Student: A tyrosine near the end of the target chain has binder side chains gathered all around it. The target is a bacterial anaerobic class I fumarate hydratase, possibly just one domain, and the binder is a 71-residue minibinder.

Target: MDKHIQAPITKEVSESLRAGDYIYITGTIYTARDAAHKRMDETLARGETLPINIEGQAIYYMGPSPAREGRPIGSAGPTTSSRMDKYAPKLLDMGLAAMIGKGKRSKEVMDAIIRNKSVYLAAVGGAGALLSKCIKSSEVVAYEDLGTEAIRKLEVVDFPVIVVADCVGNNLYETAIKEYQKI

Starting design: NEEAHRLYERVIRRFLSRFTDEHLVLIQVVARSYRNGRIWKRRLKRLMDIFREEGDEEILRALEEVDRRIR

The two are predicted to dock like this:
């Protein structure tokens, strides 16, 4: 059965998700990639508060995506999640509910997912044209000077994702590789 | 649906070298959906849409054959 969940995501919902679940997210999610994560980390290192409240939120590691005519976002494909691995555990410890991206995560991130009852999701849509249809609005909300890497607030409807890593330690990258023996 | 499932697995292994890790995550989820033909057909169509978007006509045609066999 396909699951439909609302964002922001409660701890009860994120704790209930299991690797292999195919879900649709409706509501608010945020985008942030390399430069935004670095600046968040520097802000926290100075003892200052983040420009957004991340508790219960999903952060989508979206690549650059200039608006197209008729759509708030053109291409909506993810960047490589592991580039954010050094930043993610602290954000998870602060209440981040979900990360949406592509590719494997480090052990440190996986451990943080488990201890925080959070989740790592893969965006279903490959090159991003399918995903852009689900994005109904986009607004820069922080770090505007970072241009394409500014933090954006997205409103999404039925944004399709697969749970890759759940809070009980399951990881689809491990099972998919073993099942099909690509390595 | 066992025949369709066997065909799906054969198609996936035929093209295995062409799939990214992101493909394999969805491919595995689709493979595990075969118990419910309506869910399986819906998820397979999403997988086909990805290959249509990417322009992989050979893979798309092979998956369409699987789709036609799902009851």

How does the binder sit there?

Tutor: All structures and outcomes here are computed predictions, so real binding may differ. That tyrosine, Y180, touches binder I12 and L16 in helix 1 and L24 and I27 in helix 2. Helix 2 also covers target I162, L172 and Y173, while helix 3 reaches target D2, Y22 and the loop around G125.

Student: What happens with L24D and R46H?

Tutor: The predicted effect is strongly negative. Binder L24 rests on target Y180, and R46 in helix 3 grazes target Y22, V124 and L130. The mutant cannot be placed reliably, so its contacts are unknown. Burying a carboxylate beside Y180 may be costly, but either edit could be responsible.

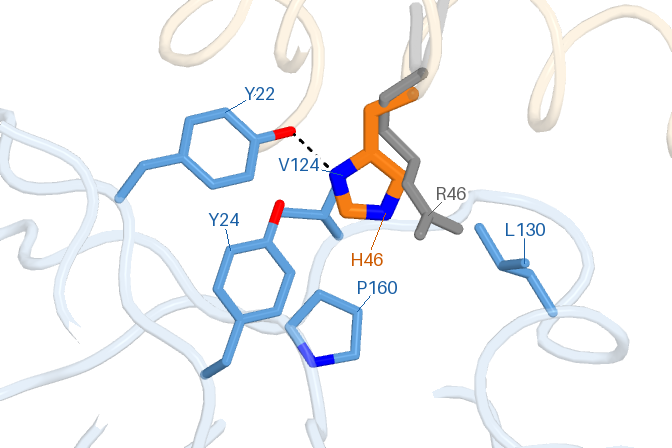
R46H near target Y22, Y24, V124 and L130, with the old side chain gray, the new one orange and target residues blue. Dashes in these pictures mark polar contacts in a single prediction; only those that persist from model to model count as bonds in the text.

Student: What about L26F with E53K?

Tutor: Together they are predicted to be neutral. In helix 2, phenylalanine keeps leucine's contact with target I162 and adds Y22 and V124. In helix 3, lysine leans on target A127, giving up glutamate's hydrogen bond to the A129 backbone. The start remains the working design.

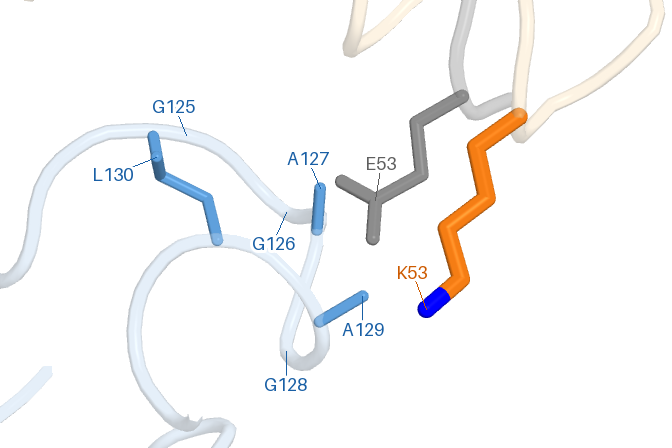
E53K beside the target stretch from G125 to L130.

Student: And E9Q with Q28K?

Tutor: No real change is expected. Binder position 9 escapes the like charge of target E179 but loses its hydrogen bond to Y180. Position 28 exchanges hydrogen bonds to target T175 for a salt bridge with E179. Gains and losses may cancel.

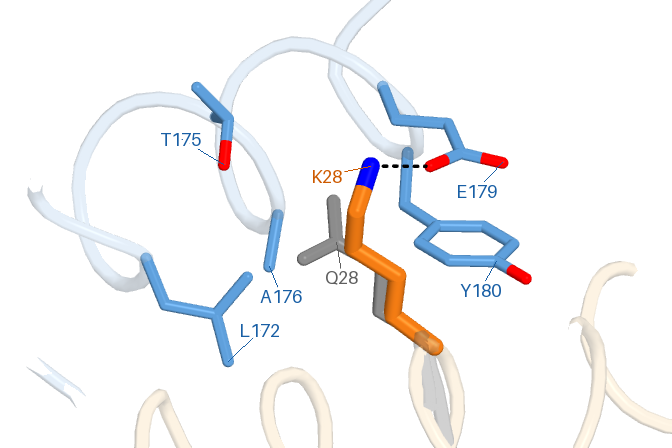
Q28K among target L172, T175, A176 and E179.

Student: Does D49G matter?

Tutor: It is predicted to be neutral. Neither residue holds a lasting contact with the target. Glycine often loosens a helix, but no penalty shows here in helix 3.

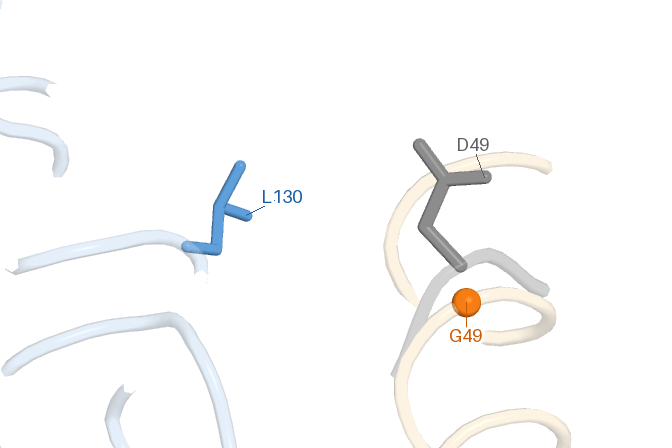
D49G near target L130.

Student: How do F19E and R43K fare?

Tutor: They are predicted to destabilize the complex greatly. Binder F19, in a loop, hydrogen-bonds through its backbone to target K182, while R43 pairs with target D2 and lies against Y22. The mutant has no trustworthy docked arrangement, so contacts cannot tell us which edit does the harm.

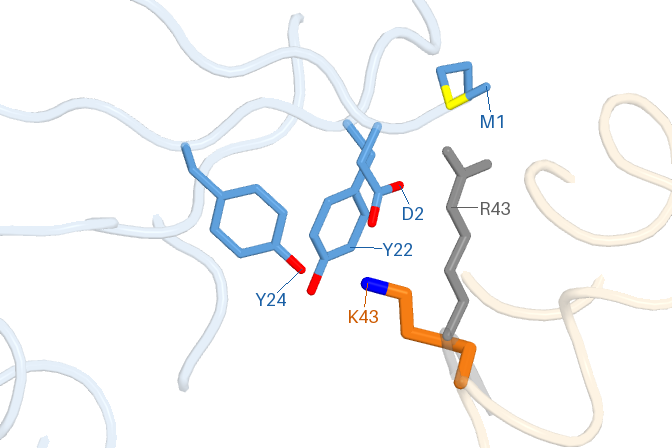
R43K laid onto the earlier design's pose, near target M1, D2, Y22 and Y24.

Student: What does R13Q do?

Tutor: Its predicted effect is negligible. The arginine in helix 1 hydrogen-bonds to the backbone of target E179, whereas glutamine only brushes Y180. That bond appears dispensable.

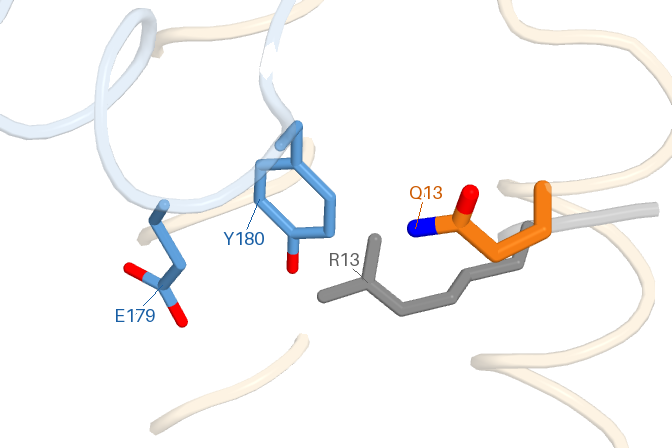
R13Q beside target E179 and Y180.

Student: And E53I?

Tutor: This mutant is expected to bind about equally well. The hydrogen bond to target A129 gives way to nonpolar contact with A127 and L130, which may compensate.

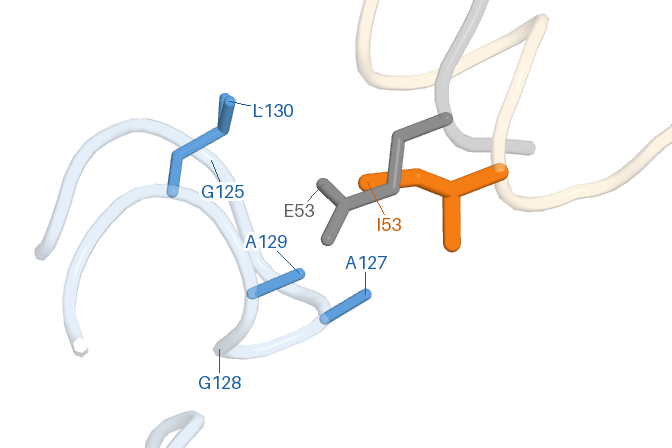
E53I near target A127, A129 and L130.

Student: What comes of L24A with I50V?

Tutor: The pair is predicted to be neutral. Alanine touches target A176 and I177 instead of Y180, so a large side chain seems optional there. In helix 3, isoleucine's contact with target G125 becomes valine's faint touch on G126.

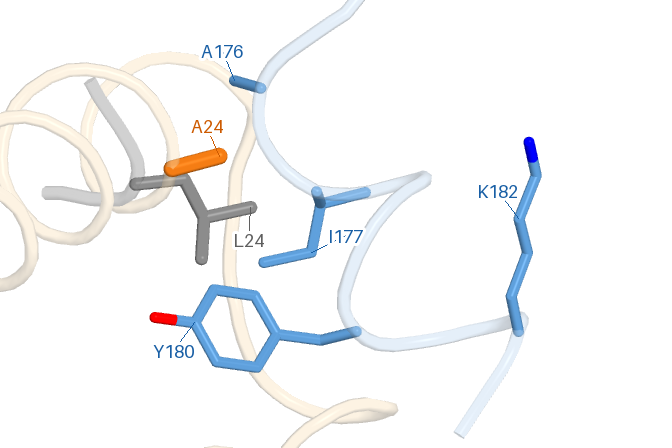
L24A among target A176, I177, Y180 and K182.

Student: How about E54D?

Tutor: Predicted binding is essentially unchanged. Neither acid at this helix 3 position engages the target consistently. The working design is still the starting sequence.

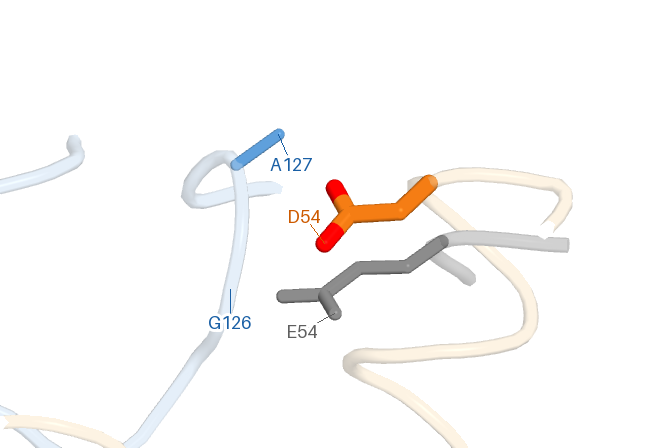
E54D near target G126 and A127.

Student: What is the effect of Q28F?

Tutor: It is predicted to be beneficial and enters the working design. Glutamine hydrogen-bonds to target T175 and touches A176. Phenylalanine gives up the hydrogen bonding but spreads across target L172, T175, A176, E179 and Y180. Since the mutant with lysine here was neutral, this helical face probably favors a broad nonpolar ring.

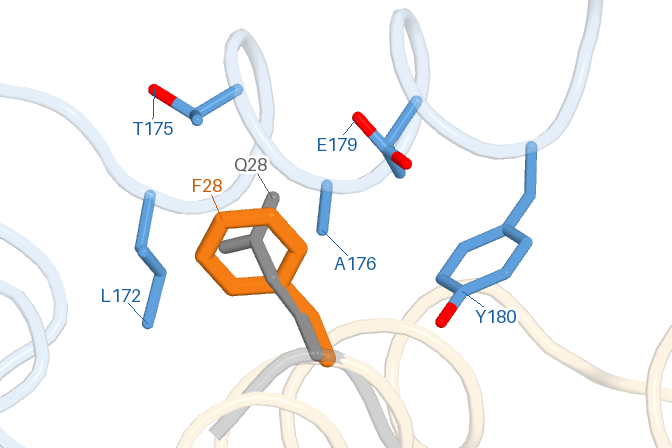
Q28F against target L172, T175, A176, E179 and Y180.

Student: And I27F, next door?

Tutor: The predicted effect is neutral, so isoleucine stays. It sits against target Y180, which the phenylalanine only skims. Extra bulk apparently buys nothing here.

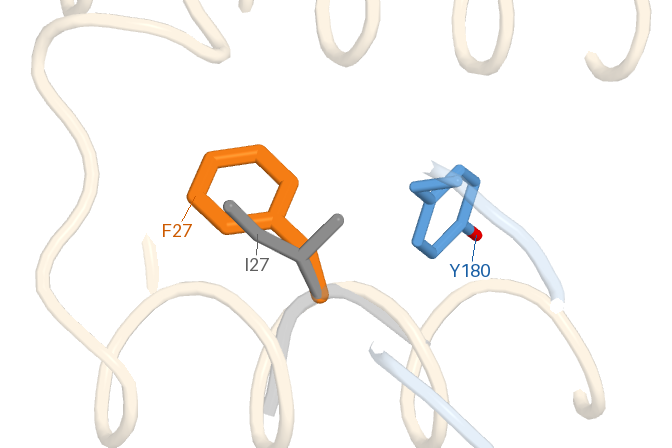
I27F beside target Y180.

Student: What about V25I with R42I?

Tutor: That mutant is expected to be a weaker binder. Position 25 in helix 2 keeps target L172 and Y173 and adds I162, but position 42 in helix 3 loses its salt bridge to target D2. Binder V29 also leaves target G20 and Y22. The lost charge pair or crowding by I25 could explain it.

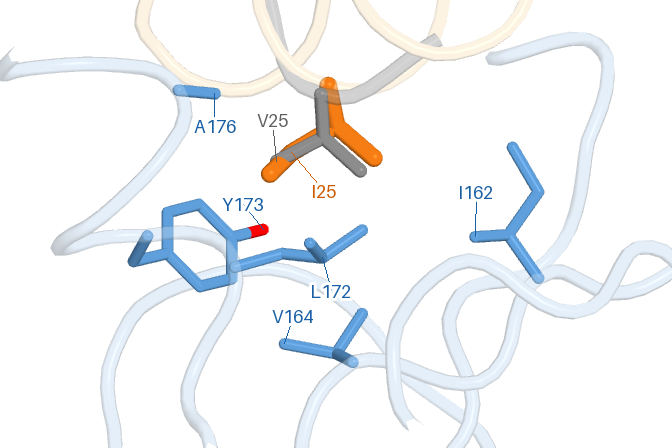
V25I among target I162, V164, L172 and Y173.

Student: How does E22D fare?

Tutor: It is predicted to stabilize the complex and is carried forward with F28. Both acids, early in helix 2, hydrogen-bond to the backbone of target G103. Aspartate also bonds to target Y173 and nestles against K102 and V124, while binder D21 gains a salt bridge to target K104. Some contacts elsewhere lapse, but the shorter acid seems to fit better.

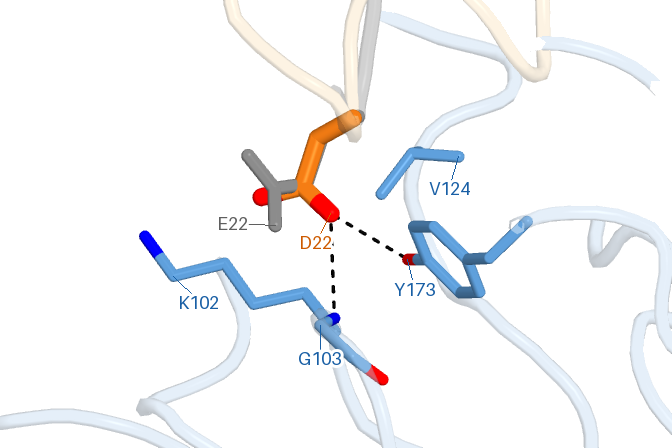
E22D among target K102, G103, V124 and Y173.

Student: And R43M with E53N?

Tutor: The predicted effect is negative. Methionine still touches target Y22 but cannot replace arginine's salt bridge to D2. Asparagine hardly reaches target G126, losing glutamate's contact with A127 and hydrogen bonds to the G128 and A129 backbone. Earlier tolerance at binder position 53 casts suspicion on R43M, though that edit is never seen alone.

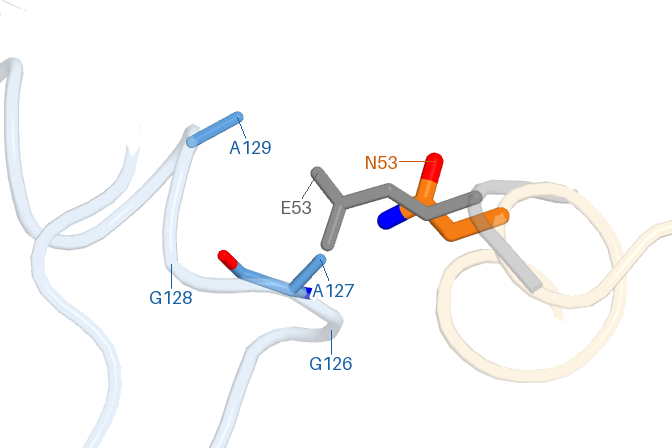
E53N beside target G126, A127, G128 and A129.

Student: What happens when L26F comes with I50V?

Tutor: This mutant is expected to be a stronger binder, and both edits join the working design. Phenylalanine keeps target G125 and I162 and extends to Y22 and V124. Valine retains target G126 but releases A127, and binder R46 gains a hydrogen bond to target Y24. The ring's wider coverage is a plausible cause, but each edit appeared earlier in a neutral pair, so neither can take the credit alone.

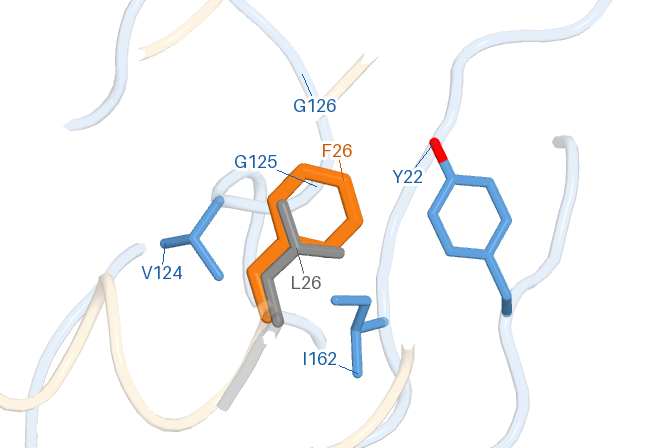
L26F among target Y22, V124, G125 and I162.

Student: What does D21L do?

Tutor: It is predicted to be deleterious. At the start of helix 2, aspartate lies against target Y173 and I177. Leucine keeps both and adds K104, so lost packing is no explanation. A negative charge near that lysine may matter, given the salt bridge in some earlier mutants.

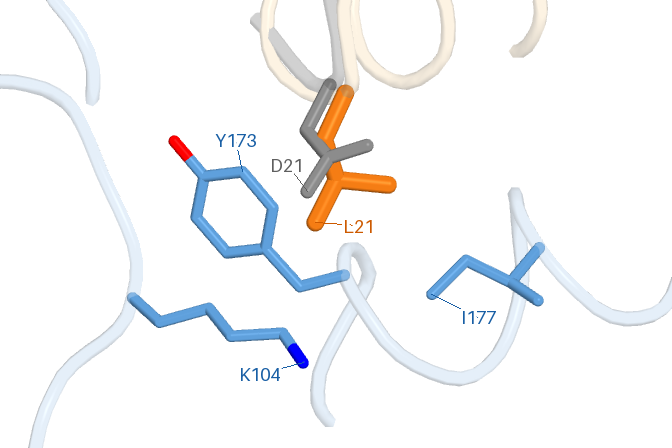
D21L near target K104, Y173 and I177.

Student: And D21W?

Tutor: Tryptophan is predicted to destabilize the complex. It preserves the contacts with target Y173 and I177 and reaches K182. Again the contacts leave the result unexplained, although both replacements remove the acid.

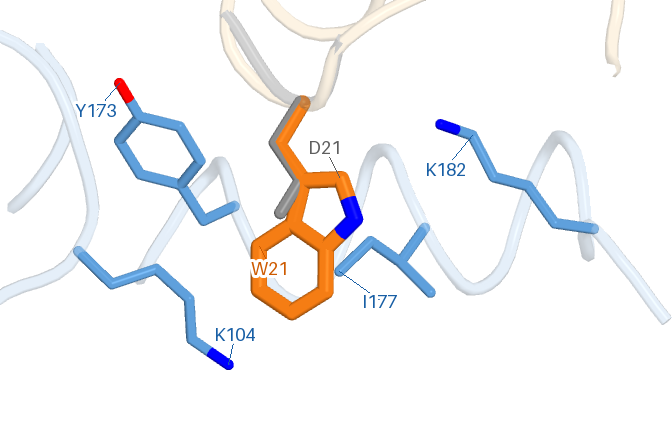
D21W near target K104, Y173, I177 and K182.

Student: Which design ranks highest overall?

Tutor: The one carrying E22D, L26F, Q28F and I50V. It is expected to be a much stronger binder than the start, and its interface is modelled with confidence.

Final design: NEEAHRLYERVIRRFLSRFTDDHLVFIFVVARSYRNGRIWKRRLKRLMDVFREEGDEEILRALEEVDRRIR

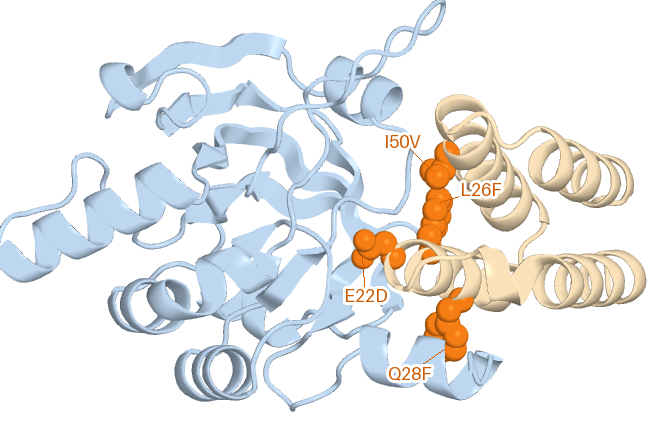
The whole final complex, with the target pale blue, the binder pale orange and side chains that differ from the start as orange spheres.

Student: So what does this target want from a binder?

Tutor: The predictions favor a nonpolar face on helix 2. That means an aromatic ring at binder position 28 along the target helix from L172 to Y180, valines at 25 and 29 over target I162, and F26, accompanied by V50, reaching target Y22 and V124. Binder I12, L16, L24 and I27 surround target Y180, with some latitude at 24 and 27.

Around that core, they favor aspartates at binder positions 21 and 22, near the target's K102 to K104 loop and Y173, and probably arginines at 42 and 43, facing target D2. Binder positions 9, 13, 49 and 54 look more forgiving.

They argue against bulky nonpolar residues at 21. With less certainty, because the edits come in pairs, they also argue against replacing either of those arginines or putting an acid at 24 beside target Y180.